Scientist: The target is a DUF995 domain-containing protein from Burkholderiaceae: MIGVLLLAGAALAQTSPANKPIESTHRAGPNGLEGWIESYPFEDGQSYPTTLVIAQGRYVIRRIKGDPFVWRWMFWENGKQVAYQTGSLHFNLWCVLVDIPSGRELAHHDCYRELADDAPAWVKSLQDAR

The starting binder is a nanobody, numbered sequentially along its chain: QVQLQESGGGLVQAGGSLRLSCAASGSISSFLEMGWYRQAPGKQRELVAHSAVGIGTNYADSVKGRFTISRDNAKNTVYLQMNSLKPEDTAVYYCNAARVDRDTDVYEYWGQGTQVTVSS

In silico complex, binder last:
């Protein structure tokens, strides 16, 4: 029993080779980019969308973990950036903008509340993605 | 098509308790988010309590310590235990649930609501 203390329903993929993720449809982006969602099983036996994967030319170049889930997402700035939603749909939803080459967060914005008319363009576009 | 049905509302005196139930026509283990909202006459609908897989439970500040959300997966039911009720808790209470598919498309369901009236 002692060796399973780390099984808290999130991010237990560190040494779980039998837990293969389910992939969403792969979405093509600019410059040979593509992205998709990996869903991993939780303690309830259901798989949830925890990871946004970005690849280019058959190589995975970025893996972005939600907190805890990734919802809508899109490429931004001709594929230099990716935007995604994370958090709770019903309490706290955040929009996050990430630089793909570095993996660094560039910005975040409250996306649970109604957006102001002067909200950043990437936020407005992400709300309409899909 | 999933349906949500609330029950357990009614008239209660201030300081009293009620337990609301929300029965789902399908398994609730597939819902990543379930919760309760309320709307009083002339006011906007507000979150009361919410349970989300991977996050936990969140409550509106006005109800913390008095209300408790819980799940019974075997009965496909979500509960809201409401204690120490106040007249300002008077509202129609709505059950809400959300699930996603593998492409992260969100499916959201709402009940029809149940009236809670707290008399002074």

Where do they meet?

Colleague: On target strands carrying F42, Y48, P49 and W71, and on neighbouring loops, including P68 to V70 and S88 to F91. Much of this surface is aromatic. All structures and outcomes here are computed by a prediction model, not measured. Each mutant is compared with the reference, the best design so far.

Scientist: What does L32->F/T104->Y do?

Colleague: L32 in CDR1 rests on the target's Y48, F69 and W71. T104 in CDR3 touches the target's I37, P49 and W71 and hydrogen-bonds to the W71 backbone. The mutant is expected to be a much weaker binder, with no reliable placement on the target. The rings may be too bulky, though either could be responsible.

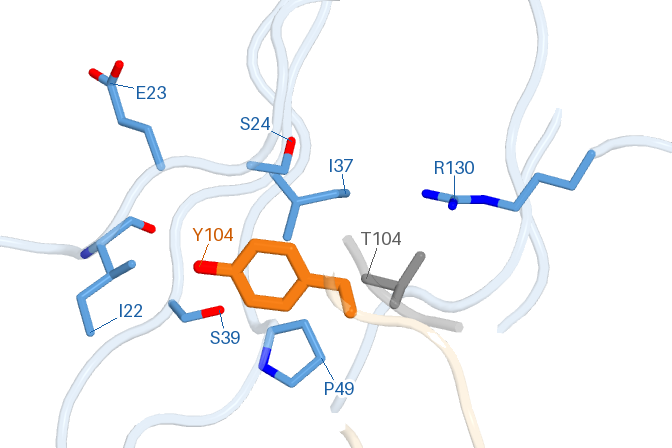
T104->Y, laid onto the earlier pose near target I37, P49 and R130, with the old side chain gray, the new one orange and target residues blue. Dashes in these pictures mark polar contacts in a single prediction; some don't hold up in repeat predictions, and the text doesn't count them.

Scientist: And E33->N, in CDR1?

Colleague: E33 lies against the target's S88 to H90, hydrogen-bonding to S88 and the backbone of L89 and H90. Predicted binding is far weaker, and the model cannot settle on a pose. Asparagine is shorter and neutral, so it probably cannot reproduce that network.

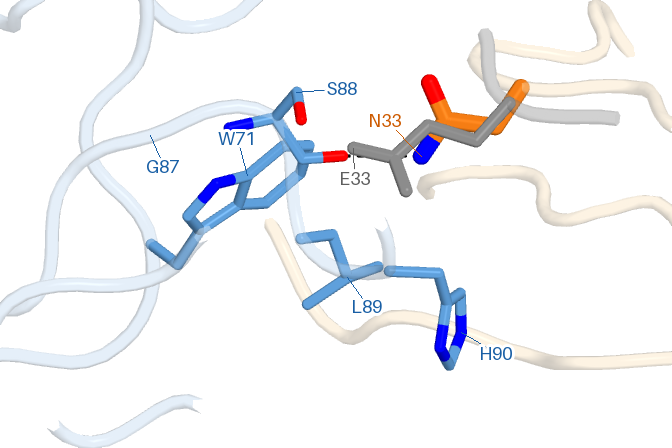
E33->N beside target S88, L89 and H90.

Scientist: What about E33->Y/D103->E?

Colleague: Besides replacing that glutamate, this lengthens D103 in CDR3, which hydrogen-bonds to the target's T25 and its backbone. The pair is predicted to be very harmful, again leaving the pose uncertain. Losing E33 could be enough to explain it, so D103->E cannot be judged separately.

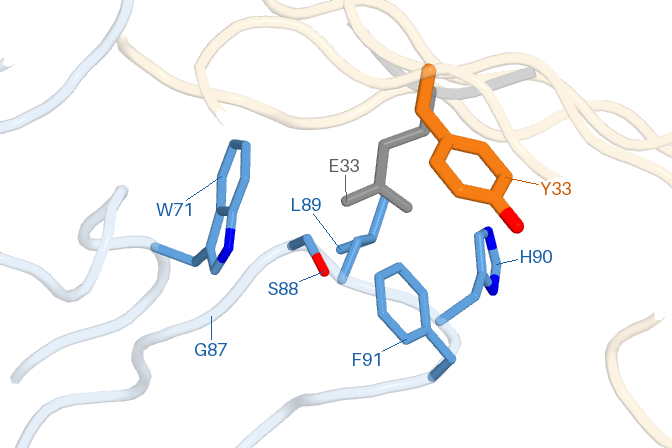
E33->Y near target W71, S88, L89 and H90.

Scientist: How does L32->I fare?

Colleague: It rearranges the side chain lying on the target's Y48, F69 and W71. This is a better predicted binder and becomes the reference. Isoleucine touches the same three rings, so the contacts don't explain the gain. Branching nearer the backbone may fit them better.

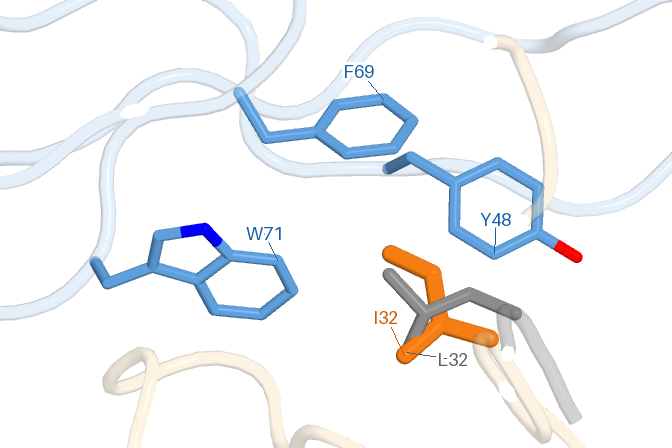
L32->I against target Y48, F69 and W71.

Scientist: What happens with S30->R?

Colleague: S30 in CDR1 only grazes the target's Q46. Arginine is predicted to diminish binding. It too just brushes Q46, while the binder's A52 and I55 lose touch with the target's F91. The long side chain seems to earn nothing here.

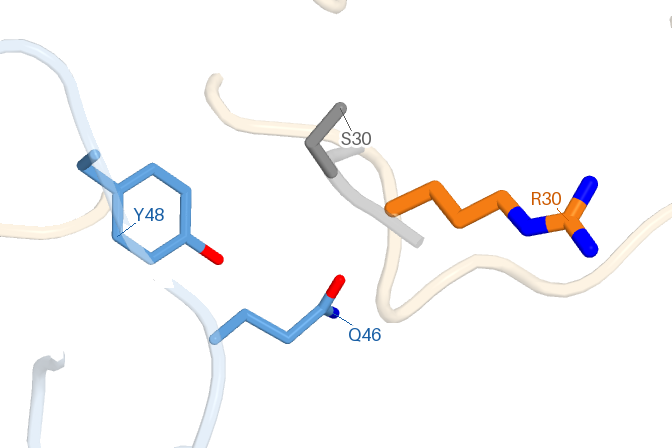
S30->R near target Q46 and Y48.

Scientist: And V100->I, in CDR3?

Colleague: V100 sits on the target's P49 and W71. The mutant is a much poorer predicted binder. Isoleucine keeps both partners, but the binder's T104 comes off P49, and its A52 and I55 come off the target's F91. One extra carbon may be enough to displace the neighbours in a snug site.

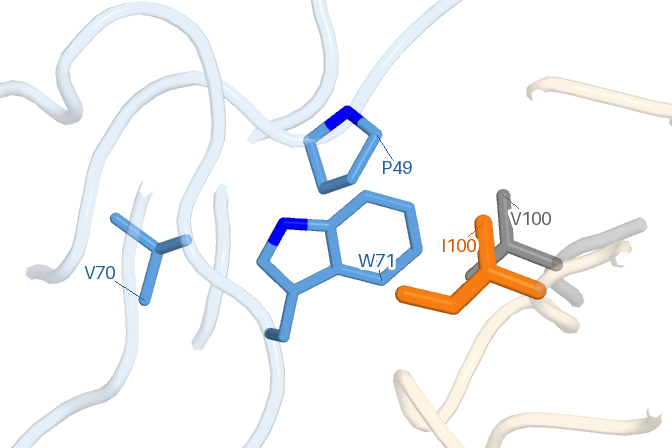
V100->I beside target P49, V70 and W71.

Scientist: What does E33->T give?

Colleague: In this reference, E33 hydrogen-bonds to the target's S88 and H90 and the backbone of L89 and H90. Threonine is predicted to diminish binding sharply, and no dependable pose emerges. As with asparagine, a short polar group apparently cannot replace glutamate's reach and charge.

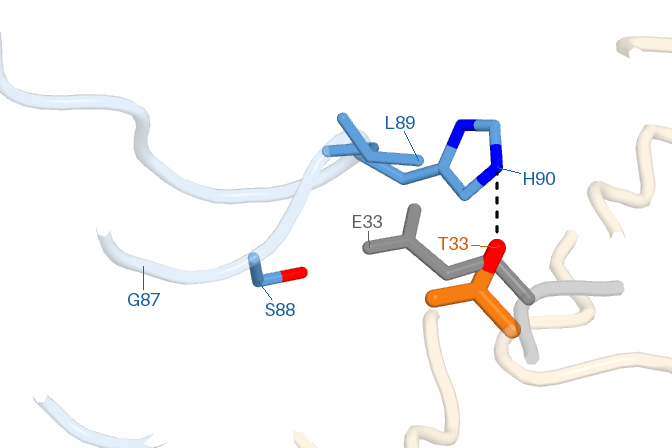
E33->T near target S88, L89 and H90.

Scientist: What about I55->T, in CDR2?

Colleague: I55 spans the target's P68, G87, S88 and F91. Predicted binding is much weaker. Threonine keeps only P68, probably because it is too small and polar to bridge the two target loops.

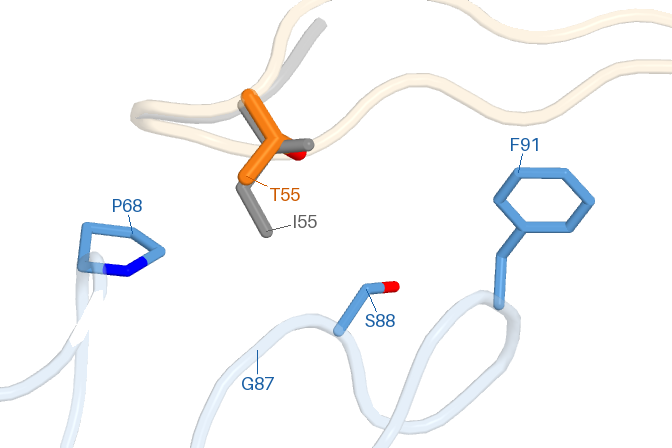
I55->T among target P68, G87, S88 and F91.

Scientist: How does E108->Q turn out?

Colleague: E108 in CDR3 hydrogen-bonds to the target's H90. The mutant is expected to be a far weaker binder. Glutamine makes no lasting contact with the target. Since the two side chains are nearly the same size, the charged carboxylate is probably what holds the histidine.

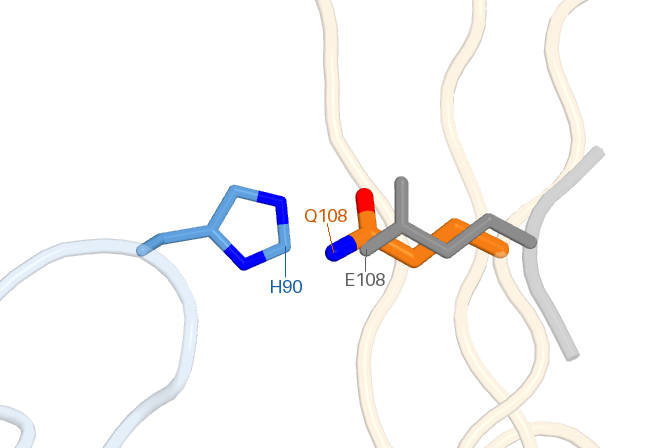
E108->Q near target H90.

Scientist: And G54->A?

Colleague: G54 in CDR2 lies just within reach of the target's F42 and P68. Alanine is predicted to be harmful. It does pack against F42, P68 and F69, but the binder's E33 loses a hydrogen bond to the target's H90, and its A52 leaves F91. The methyl may nudge the loop, or the turn may need glycine's backbone freedom.

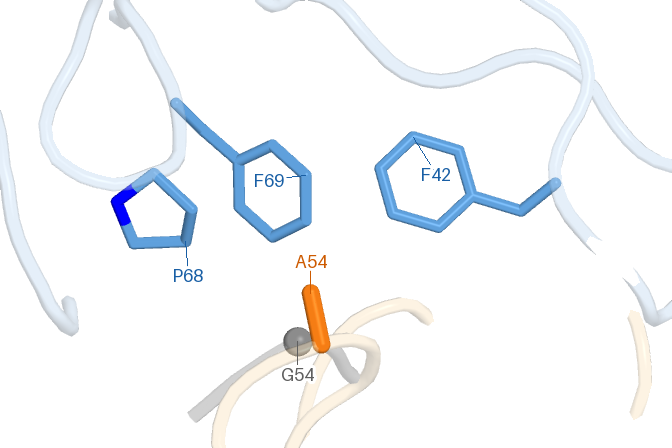
G54->A beside target F42, P68 and F69.

Scientist: What does N58->W do?

Colleague: N58 in CDR2 rests against the target's F91. Tryptophan makes a far poorer predicted binder. It still touches F91, but the binder's A52 and I55 no longer do, and its R102 leaves the target's I22. The large ring seems to crowd out other contacts.

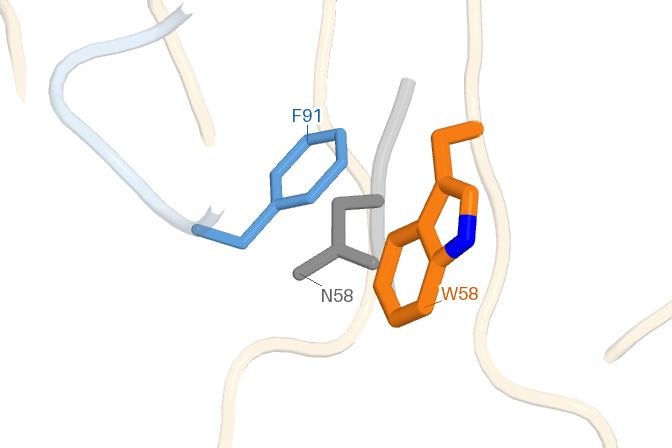
N58->W next to target F91.

Scientist: What about V53->R/V106->W?

Colleague: V53 in CDR2 touches the target's Y48, and V106 in CDR3 its W71 and L89. Predicted binding is much weaker. Yet R53 adds a salt bridge to the target's D44 and a hydrogen bond to Y48, and W106 also reaches the target's R72. Only the binder's R102 loses a contact, with target I22, which hardly explains the drop. Either substitution may be too bulky.

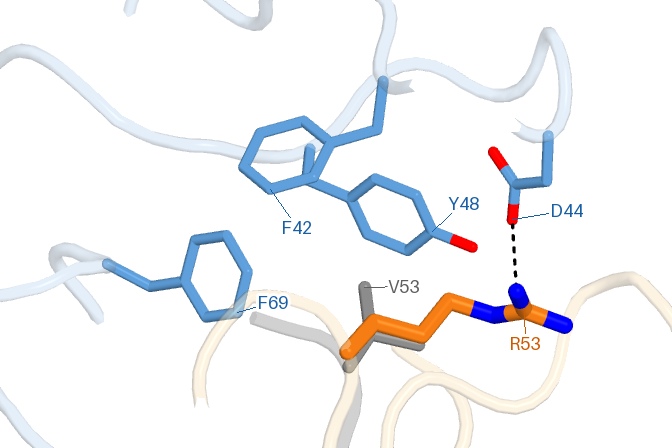
V53->R near target F42, D44, Y48 and F69.

Scientist: And T104->V?

Colleague: T104 now touches the target's I37 and P49 and hydrogen-bonds to the W71 backbone. Valine is predicted to boost binding, so this mutant becomes the reference. The hydrogen bond goes, but V104 packs against I37, P49 and W71 together. Swapping a hydroxyl for a methyl preserves the shape and probably suits these nonpolar surroundings.

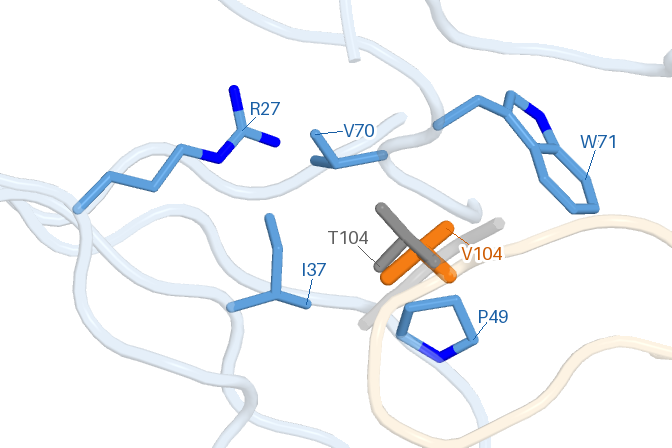
T104->V against target I37, P49 and W71.

Scientist: How does E33->M/R102->N fare?

Colleague: E33 holds the target's S88 to H90, while R102 in CDR3 lies on the target's I22 and hydrogen-bonds to the E23 backbone. The pair is predicted to be very harmful, with no trustworthy pose. Methionine offers length without a carboxylate, which fits the other results at position 33, but R102->N may contribute.

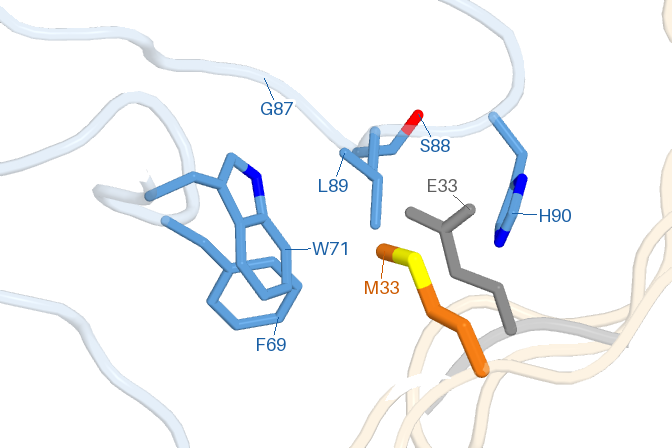
E33->M near target W71, S88, L89 and H90.

Scientist: What happens with A52->V/T57->P?

Colleague: Both are in CDR2, and neither touches the target consistently in this reference. The mutant is expected to be a stronger binder and is the new reference. V52 packs against the target's F69 and F91, while P57 makes no stable contact. The binder's Y37 gains a hydrogen bond to the target's H90, as E33 loses its bonds to that residue. Valine may fill a gap and proline may stiffen the loop, but their contributions cannot be separated.

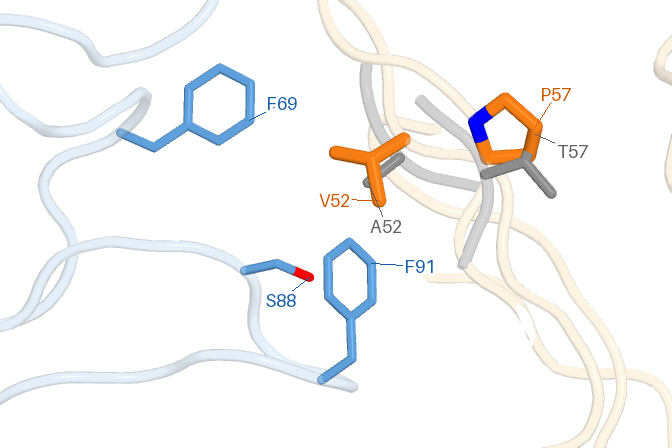
A52->V/T57->P near target F69, S88 and F91.

Scientist: And S30->R/A98->V?

Colleague: By now S30 hydrogen-bonds to the target's D44 and Y48 and touches Q46, while A98 in CDR3 has no regular partner. Predicted binding is about the same, and the reference stays. R30 keeps only Q46, and V98 skims the target's L89 and H90. Valine might offset a cost from arginine, or this background might tolerate arginine better.

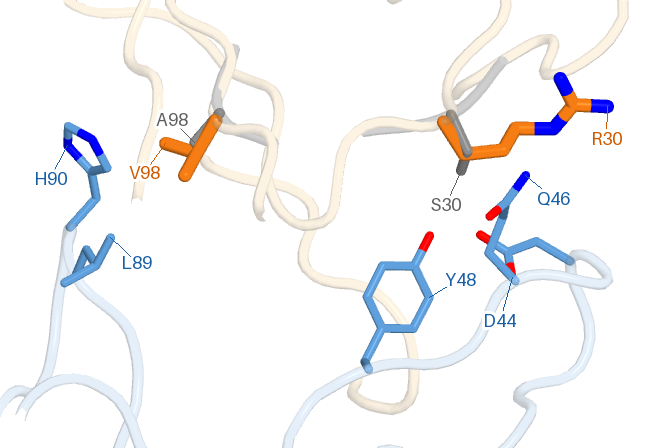
S30->R/A98->V near target D44, Q46, Y48, L89 and H90.

Scientist: What about I32->V/D105->S?

Colleague: I32 lies on the target's Y48, F69 and W71, and D105 in CDR3 forms a salt bridge with the target's R130. The pair is predicted to be harmless but no improvement, so the reference is unchanged. V32 keeps all three rings, while S105 loses contact with the target. The salt bridge appears dispensable, at least alongside V32.

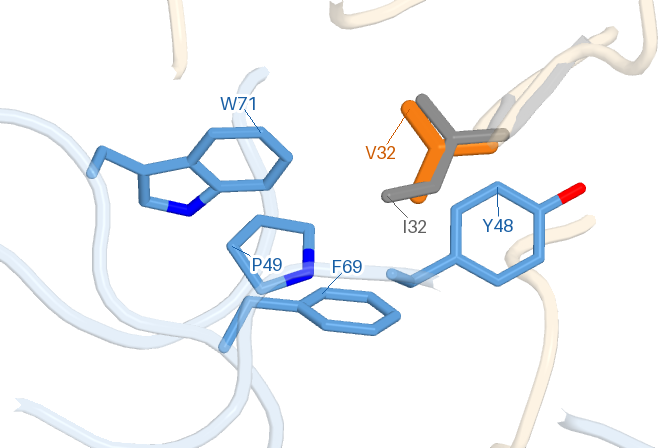
I32->V against target Y48, F69 and W71.

Scientist: Which design comes out best overall?

Colleague: The one carrying L32->I/A52->V/T57->P/T104->V. It is a far better predicted binder than the start, with a confidently modelled interface: QVQLQESGGGLVQAGGSLRLSCAASGSISSFIEMGWYRQAPGKQRELVAHSVVGIGPNYADSVKGRFTISRDNAKNTVYLQMNSLKPEDTAVYYCNAARVDRDVDVYEYWGQGTQVTVSS

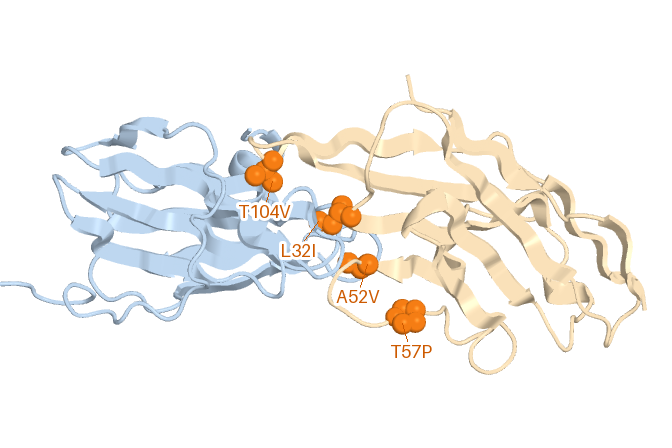
The final complex, with the target pale blue, the binder pale orange and side chains that differ from the start as orange spheres.

Scientist: So what does this target want from a binder?

Colleague: The predictions favor compact, branched hydrophobic side chains on its nonpolar surface. That means isoleucine, or perhaps valine, at binder position 32 against the target's Y48, F69 and W71, and valines at 100 and 104 against its P49 and W71. Around the target's F91, they favor isoleucine at binder position 55, and valine at 52 together with proline at 57.

The target's S88 to H90 loop calls for polar partners, above all the binder's glutamates at 33 and 108, with Y37 and N96 also hydrogen-bonding to H90. The salt bridge to the target's R130 looks less important.

The predictions argue against replacing either glutamate, putting threonine at 55, or enlarging binder positions 54, 58 and 100. Every mutant that introduces an aromatic ring is a much poorer predicted binder, although most carry a second mutation. Extra contacts appear useful only when they fit without disturbing the rest.